# Nanobody substitutions at a mixed hydrophobic and acidic surface

The site on this DUF493 domain-containing protein from Bradymonadales posed a problem of mixed chemistry. Its largely helical surface placed aliphatic side chains beside carboxylates, so a binder had to cover nonpolar groups without stripping nearby charges of their polar partners.

Target sequence: MTERSSLLDKLKAVHEFPGSYVFKVIGTNSPEFISRVVQAAVIVLGEPSEISISTRESSGGKHLSVTLTVEVHEAEAVLDIYELLRVVEGVRFLL

Starting nanobody (VHH) sequence: QVQLQESGGGLVQAGGSLRLSCAASGNTSGVRVMGWYRQAPGKEREFVAAIGYGGSTLYADSVKGRFTISRDNAKNTVYLQMNSLKPEDTAVYYCASSGGRYWGQGTQVTVSS

A model of the two together, with the target as the first chain:
Amino acid sequence: MTERSSLLDKLKAVHEFPGSYVFKVIGTNSPEFISRVVQAAVIVLGEPSEISISTRESSGGKHLSVTLTVEVHEAEAVLDIYELLRVVEGVRFLL
Amino acid sequence: QVQLQESGGGLVQAGGSLRLSCAASGNTSGVRVMGWYRQAPGKEREFVAAIGYGGSTLYADSVKGRFTISRDNAKNTVYLQMNSLKPEDTAVYYCASSGGRYWGQGTQVTVSS
Repeated sequence: MTERSSLLDKLKAVHEFPGSYVFKVIGTNSPEFISRVVQAAVIVLGEPSEISISTRESSGGKHLSVTLTVEVHEAEAVLDIYELLRVVEGVRFLL
Repeated sequence: QVQLQESGGGLVQAGGSLRLSCAASGNTSGVRVMGWYRQAPGKEREFVAAIGYGGSTLYADSVKGRFTISRDNAKNTVYLQMNSLKPEDTAVYYCASSGGRYWGQGTQVTVSS
């Protein structure tokens, strides 16, 4: 059993698919950062999906906390989105 | 499992172009995201570009506007068109899928001044 396969089993045990999943990303306070975060989800999900985004400035306004809520149809999509979020320019923390 | 085979690397003068290909074989039904990474001597492997099954793309800032990733789903092949090449683009280029779970063997790109 592979590490990815084990993570998929754990996701399926805790979350329903299809269902709503929440990503929280902290990074650069810019519209371009928000766009890159959304694009990471779009790459995995295809056409624009049920994507809800809210943002909150971090202390001092230098950083932005982005909450991305998406409808995901399979656990694989969650892992693929995390993978892309890790390489988005400006990401500081991925929760 | 999935096997990835890169091709198209080589030596090119600065300002030139190369097109890399990555053919995927094996059990590709679960492969949603394909991408390119590169590693220059003495440096960590870095992200270059990714493409989803539906054609949406993401690029590293250092290559945006110069490189184009594309895919042909019928051939299970992903391409990286590299234009306006710079000596800084010299690296081994790796095709990758599903968060780097599957990697090709790499293809050398050398850009001379």

Residues were numbered sequentially along each chain, without an antibody numbering scheme. All structures were modelled, and the effect of each sequence change was estimated by computation rather than measured.

In the starting complex, binder V33 rested against target I43 and V44, binder S56 also met I43, and binder R32 formed a salt bridge with target E74. The backbone of binder T57 hydrogen-bonded to target Q39, and binder R101 lay against target R4. From the nanobody framework, F47 contacted target V87 and D61 contacted target E89. Each variant was made from the running best, initially the starting design, and compared with it.

## CDR1 and CDR2 around target I43

G52F, in CDR2, strongly reduced predicted binding. Binder G52 had only grazed target I43, and with phenylalanine in its place no reliable complex was obtained. Glycine occupies little space and permits unusual backbone angles, so the ring may have caused crowding or distorted the loop.

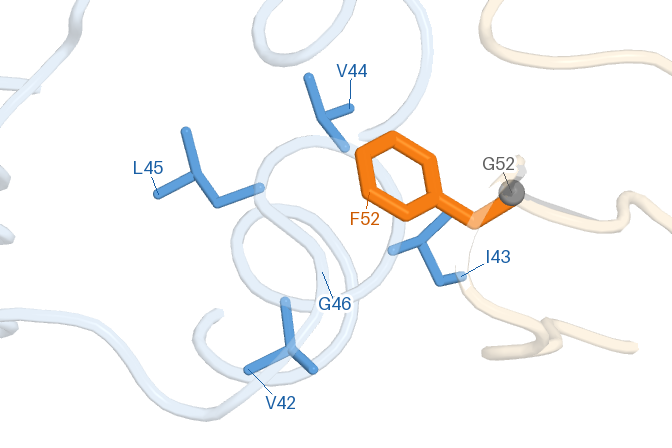
G52F is overlaid on the earlier design's pose near target V42, I43, V44 and G46, with the old side chain in gray, the new one in orange and target residues in blue. Throughout, dashed lines are the polar contacts of just the one model drawn; a bond that most other predictions lack is treated as absent in the text.

V33W/G54S/S56A greatly improved predicted binding and became the running best. In CDR1, V33 had reached target I43 and V44, whereas W33 spanned I43, E83 and L84 and hydrogen-bonded to the backbone of D80. An indole, with its broad nonpolar face and NH donor, plausibly suited this mixed surface. In CDR2, S54 brushed target G46, and A56 added target V42 to the existing I43 contact, while binder R101 left target R4. The three contributions could not be separated.

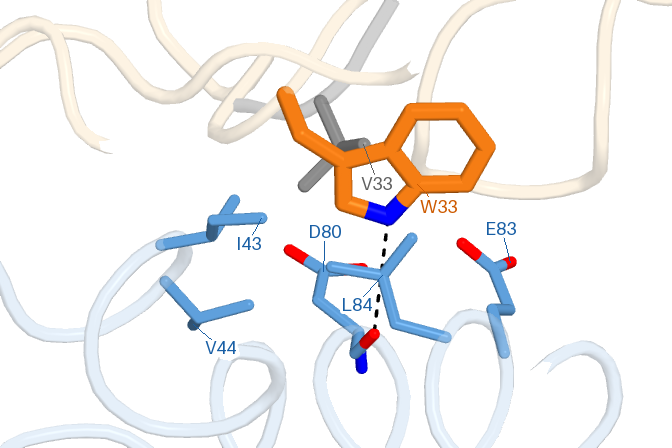
V33W is shown with target I43, V44, D80, E83 and L84.

L58F was predicted to impair binding severely. Binder L58, in CDR2, had lain against target R36, but the variant could not be placed on the target with confidence. Although both side chains are hydrophobic, a rigid, flat ring may have fitted poorly in the space used by leucine.

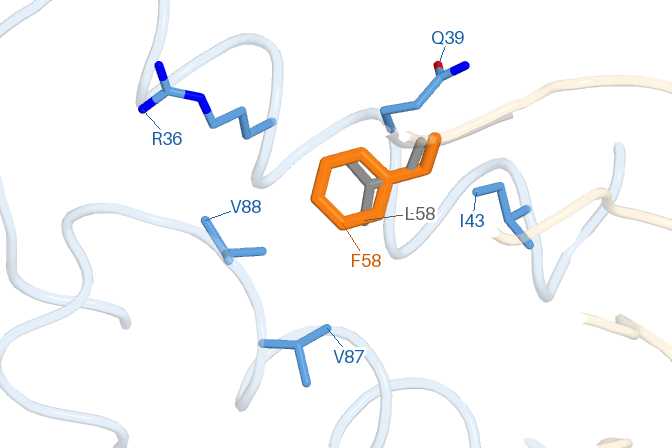
L58F is shown with target R36, Q39, I43, V87 and V88.

## CDR2 and CDR3 at target Q39 and E83

The predicted effect of T57Q/S98Y/G100D was strongly negative. Binder Q57 lost the backbone hydrogen bond to target Q39 and only skimmed Q39 and I43. In CDR3, S98 had contacted target D80, but Y98 lay against E83, which binder W33 no longer packed against. D100 lost the glycine's backbone hydrogen bond to E83 and found no stable partner, possibly through repulsion between carboxylates. Binder R101 regained target R4, which evidently did not compensate.

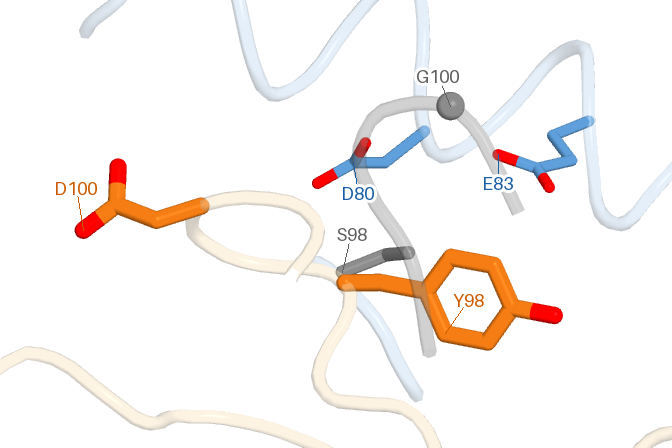
S98Y and G100D are shown with target D80 and E83.

T57A improved predicted binding and was carried into the running best. Binder A57 retained the hydrogen bond to target Q39, which came from the backbone and needed no threonine hydroxyl. The only other change was the loss of contact between binder A56 and target V42, so the contacts did not explain the gain.

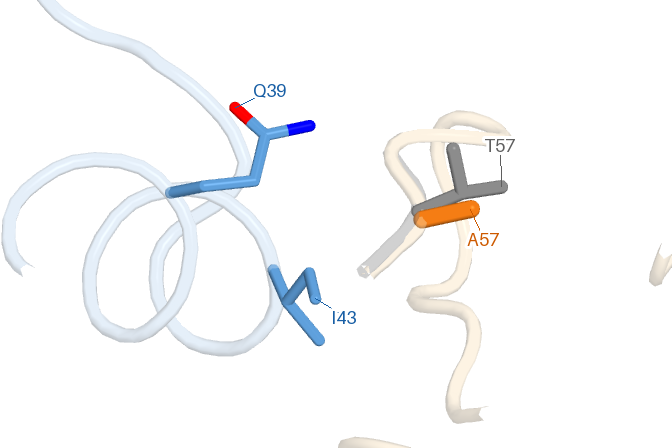
T57A is shown with target Q39 and I43.

Predicted binding was reduced by R32H/A57M/L58M. In CDR1, R32 had by now come to lie along target V44, E76, A77 and D80, forming salt bridges with E74 and D80. H32 kept that packing but offered hydrogen bonds in place of the salt bridges, as expected of a mostly neutral side chain. Binder M57 preserved the backbone bond to target Q39, and M58 shifted from target R36 to L84 and V88. Loss of charge pairing was a plausible cause, although the methionines may have contributed.

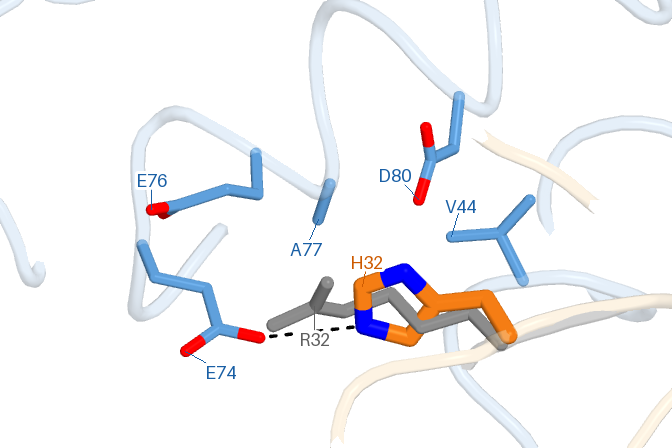
R32H is shown with target V44, E74, E76, A77 and D80.

G99P, in CDR3, caused a large drop in predicted binding. The backbone of binder G99 had hydrogen-bonded to target E83, whereas P99 made only a glancing contact with target R4. Proline lacks an amide hydrogen and restricts the backbone, and either property could have broken that bond. Binder R32 also lost its packing with target V44, E76 and A77, and binder R101 approached the similarly charged target R4.

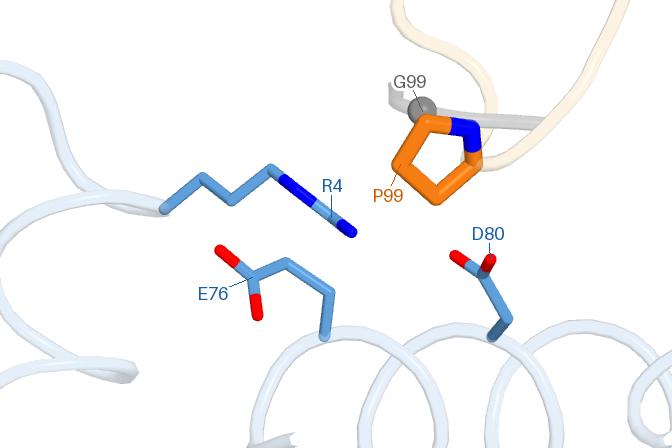
G99P is shown near target R4, E76 and D80, with the old binder overlaid on the new pose.

G52I/G99Y/G100Y was predicted to impair binding sharply, and no dependable binding geometry emerged. The variant replaced the binder glycine beside target I43 and both glycines whose backbones had bonded to target E83. Bulky side chains may have prevented these close approaches, but no single substitution could be blamed.

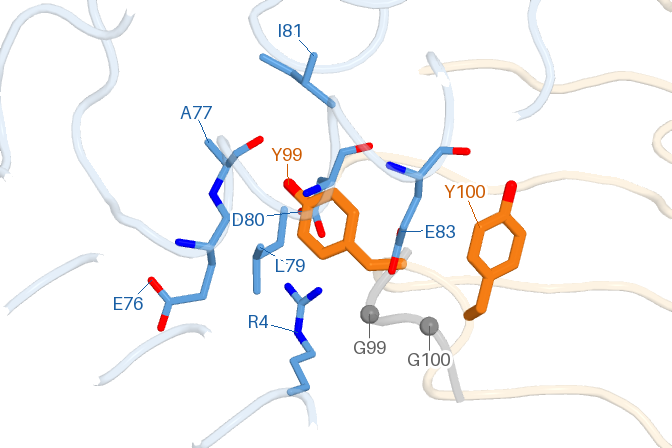
G99Y and G100Y are overlaid on the earlier design's pose near target R4, E76, D80 and E83.

## The target's aliphatic patch and neighbouring charges

A50Q had a strongly negative predicted effect. Binder A50, at the base of CDR2, had made light contact with target I43 and L84, and the glutamine variant yielded no credible complex. A longer, polar side chain probably found neither room nor hydrogen-bond partners between these aliphatic residues.

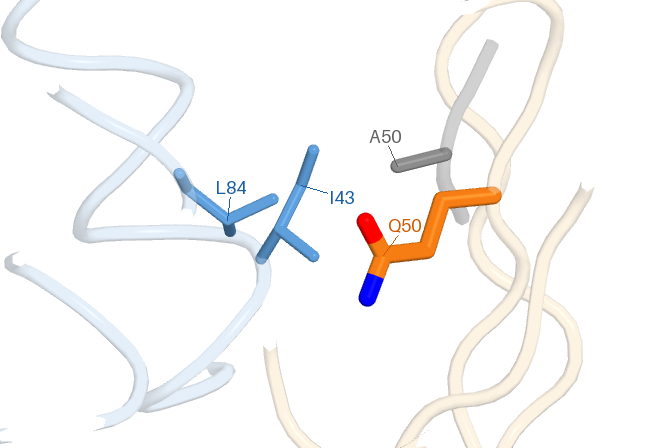
A50Q is shown with target I43 and L84.

R32N reduced predicted binding. Binder N32 still contacted target V44 and hydrogen-bonded to D80, but it lost both salt bridges and no longer reached E76 or A77. Neighbouring binder W33 also lost its hydrogen bonds to target E83 and the D80 backbone, along with its packing against E83. A short, neutral amide thus appeared to replace only part of what arginine supplied.

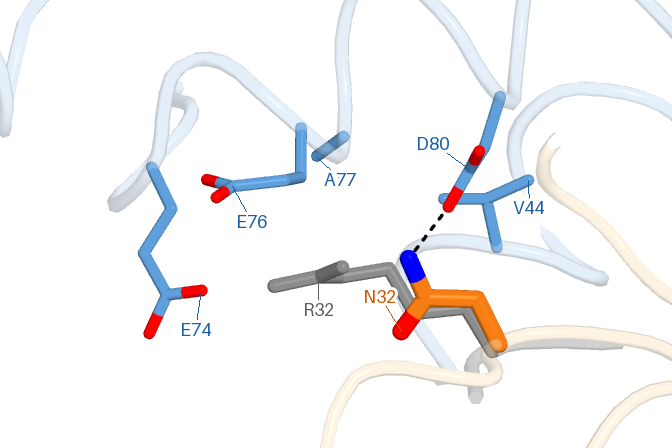
R32N is shown with target V44, E74, E76, A77 and D80.

With L58E, predicted binding fell steeply. Binder E58 lay against target R36 as leucine had, but formed no salt bridge despite the opposite charges. The contacts therefore offered little explanation. One possibility was the cost of desolvating a carboxylate close to the target's aliphatic residues.

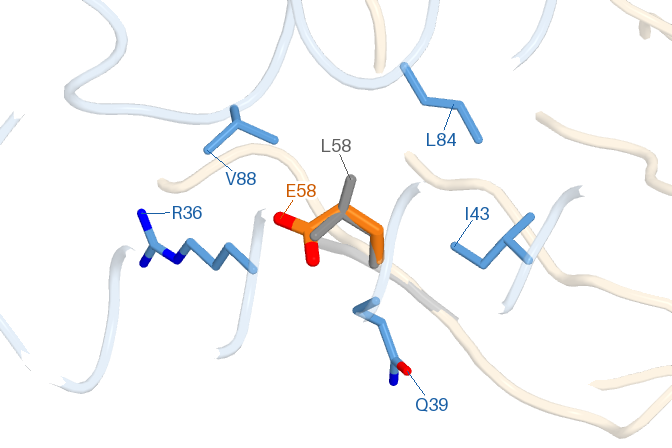
L58E is shown with target R36, Q39, I43, L84 and V88.

G99E was also predicted to impair binding greatly. Binder E99 lost the backbone hydrogen bond to target E83 and made no lasting contact, while binder W33 lost its interactions with target D80 and E83. Repulsion from these acidic residues may have contributed. Because neutral proline had also been unfavorable, however, a need for glycine's small size or flexibility better fitted both results.

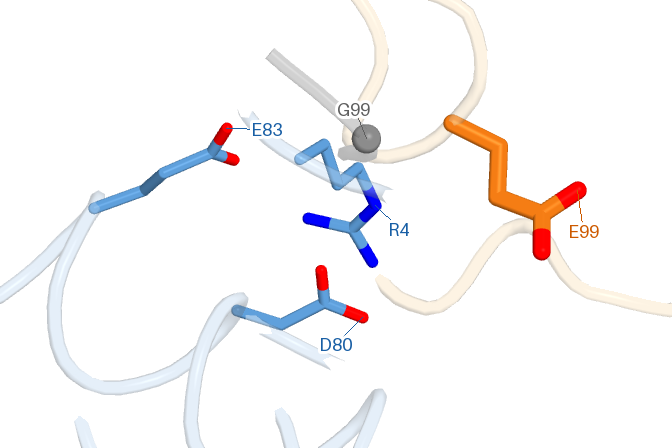
G99E is shown with target R4, D80 and E83.

R32F markedly reduced predicted binding. Binder F32 covered target V44, E74, E76, A77 and D80, preserving the footprint of arginine without its salt bridges. Binder W33 lost its bond to the target D80 backbone, and binder S98 also left D80. The ring probably shielded carboxylates from water while giving them no polar partner, a cost that extensive packing did not offset.

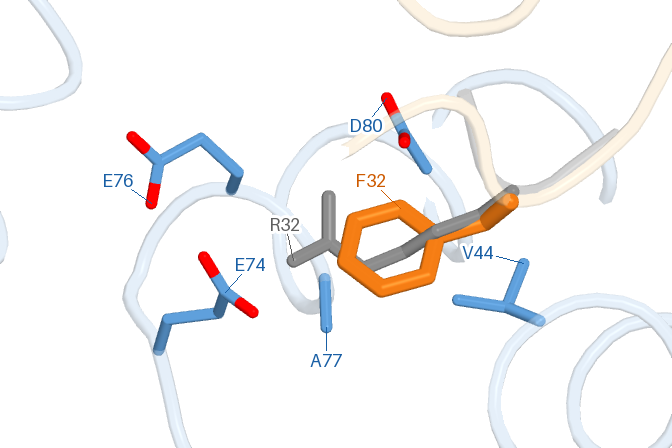
R32F is shown with target V44, E74, E76, A77 and D80.

## CDR3 and CDR1 along the target's acidic residues

R101P was predicted to improve binding, and this variant became the running best. Binder R101, in CDR3, had lacked a consistent partner, whereas P101 rested against target E83. The backbone of binder G99 gained a hydrogen bond to target R4, although binder G100 lost its bond to E83 and binder W33 lost contact with target I43. Proline may have steadied the glycine-rich loop, and it also removed a positive charge from the vicinity of R4.

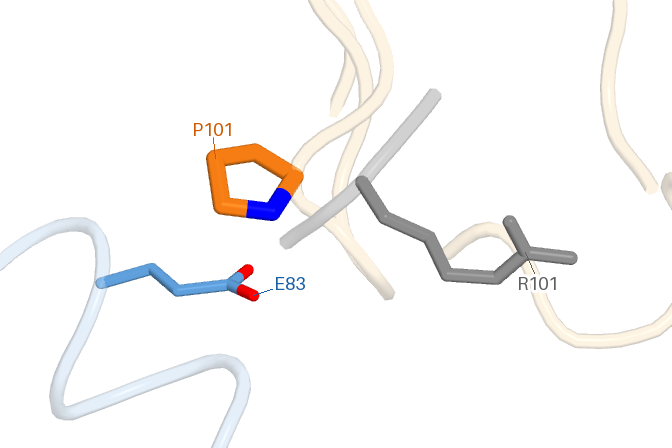
R101P is shown with target E83.

R32F, repeated in this new background, again had a strongly negative predicted effect. Binder R32 had maintained its packing and both salt bridges despite lying near the positive charge of target R4. F32 contacted only target E74, and binder W33 again lost its bond to the D80 backbone. Removing the like-charge pairing apparently counted for less than losing the salt bridges.

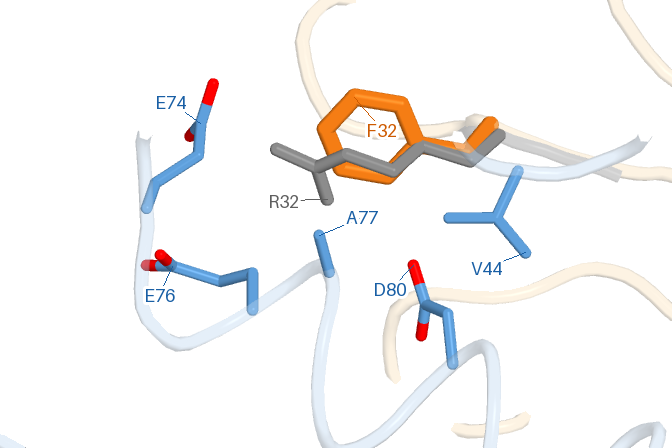
R32F is shown in the P101 background with target V44, E74, E76, A77 and D80.

R32P likewise lowered predicted binding by a wide margin. Binder P32 contacted only target V44 and D80 and could form no salt bridge. Binder W33 regained target I43, but binder S98 left target D80 and binder G99 lost its bond to target R4. Across the replacements at position 32, the losses had been smaller for the polar residues, suggesting that hydrogen bonding partly substituted for charge.

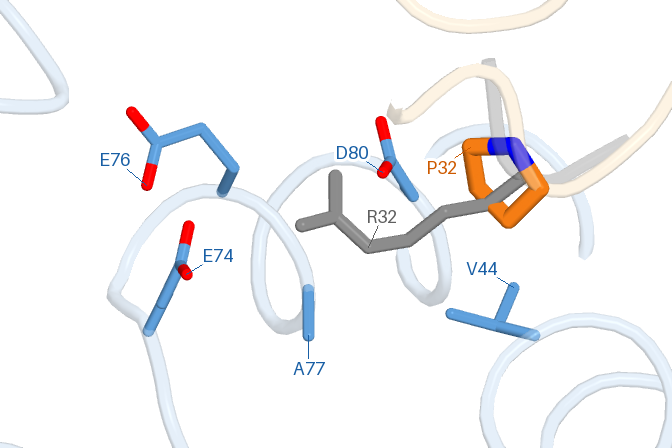
R32P is shown with target V44, E74, E76, A77 and D80.

## The loops across both parts of the site

G52F/S98N/G99T strongly impaired predicted binding and left the nanobody without a well-defined position on the target. The substitutions affected the slight contact of binder G52 with target I43, the packing of S98 against target D80, and the backbone bonds of G99 to target R4 and E83. G52F alone had had a similar effect in the starting design, so little could be inferred about the other two.

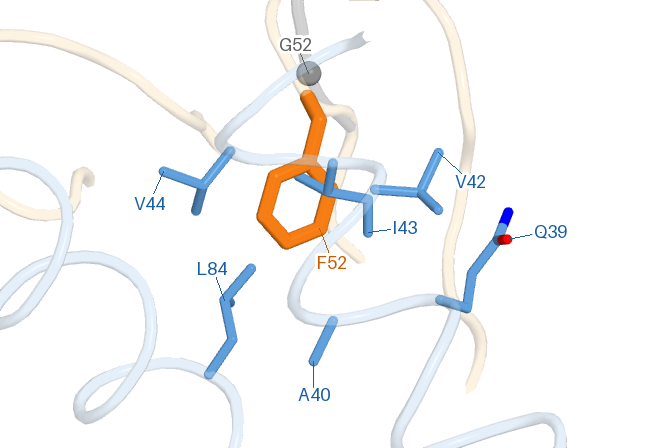
G52F is overlaid on the earlier design's pose near target Q39, V42, I43, V44 and L84.

W33V/A56S/A57T, which restored three starting residues, greatly reduced predicted binding. Binder V33 contacted target I43, V44 and L84 but could not reproduce the indole's hydrogen bonding to E83 and the D80 backbone. Binder R32 and S98 also lost their packing against D80. Binder S56 and T57 kept their respective contacts with target I43 and Q39. The contact changes pointed to tryptophan as the main loss, although it was never tested alone and alanine had already been favored at position 57.

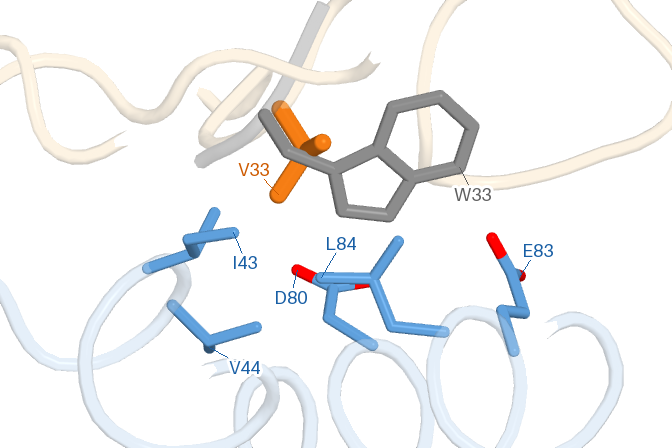
W33V is shown with target I43, V44, D80, E83 and L84.

For G52R/Y53T/S98D, the predicted effect was strongly negative, and the modelled complex was too uncertain to interpret. Binder G52 and Y53 had both been in marginal contact with target I43, and binder S98 had lain against target D80. Arginine may have crowded the hydrophobic surface and aspartate may have repelled D80, but neither effect was isolated.

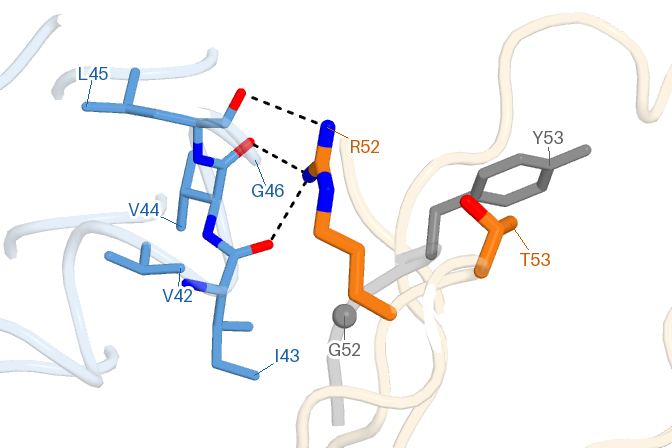
G52R and Y53T are shown with target V42, I43, V44, L45 and G46.

## The interface as a whole

The best design overall carried V33W/G54S/S56A/T57A/R101P. Its predicted binding was greatly improved over the starting design, and its interface was modelled with confidence.

Final sequence: QVQLQESGGGLVQAGGSLRLSCAASGNTSGVRWMGWYRQAPGKEREFVAAIGYSGAALYADSVKGRFTISRDNAKNTVYLQMNSLKPEDTAVYYCASSGGPYWGQGTQVTVSS

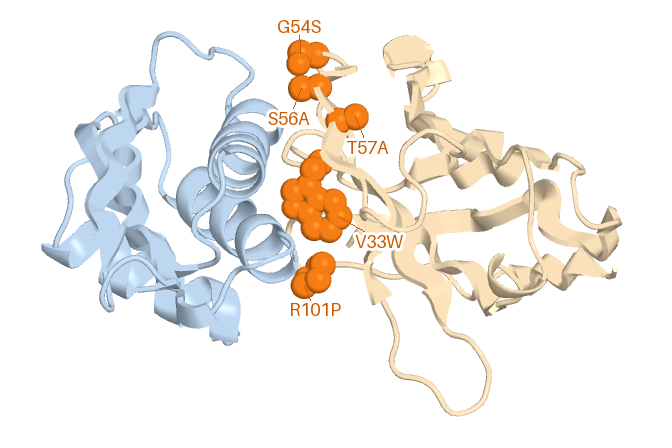
The whole final complex is shown with the target in pale blue, the binder in pale orange and side chains that differ from the start as orange spheres.

At the acidic part of the site, the predictions favored a long, positively charged side chain at binder position 32, where arginine paired with target E74 and D80 and lay along V44, E76 and A77. They favored designs with tryptophan at position 33, covering target E83 and L84 while also hydrogen bonding. In CDR3, the preferred arrangement had S98 against target D80, G99 presenting its backbone to target R4 and E83, and P101 against E83.

Around target I43 and Q39, the predictions favored small residues: binder A50, G52, A56 and A57, the last bonding through its backbone. Leucine remained the preferred residue at position 58, beside target R36. The framework, which was not varied, completed the interface, with binder Y37 and F47 against target V87 and binder D61 forming a salt bridge with target R36 and a backbone hydrogen bond to E89.

The predictions disfavored neutral replacements for binder R32, especially nonpolar ones, as well as larger residues at positions 50, 52 and 99 and phenylalanine or glutamate at 58. Every variant that added a carboxylate to CDR3 also had reduced predicted binding. Overall, the modelled site favored polar partners for its carboxylates and compact side chains wherever the binder's loops approached closely.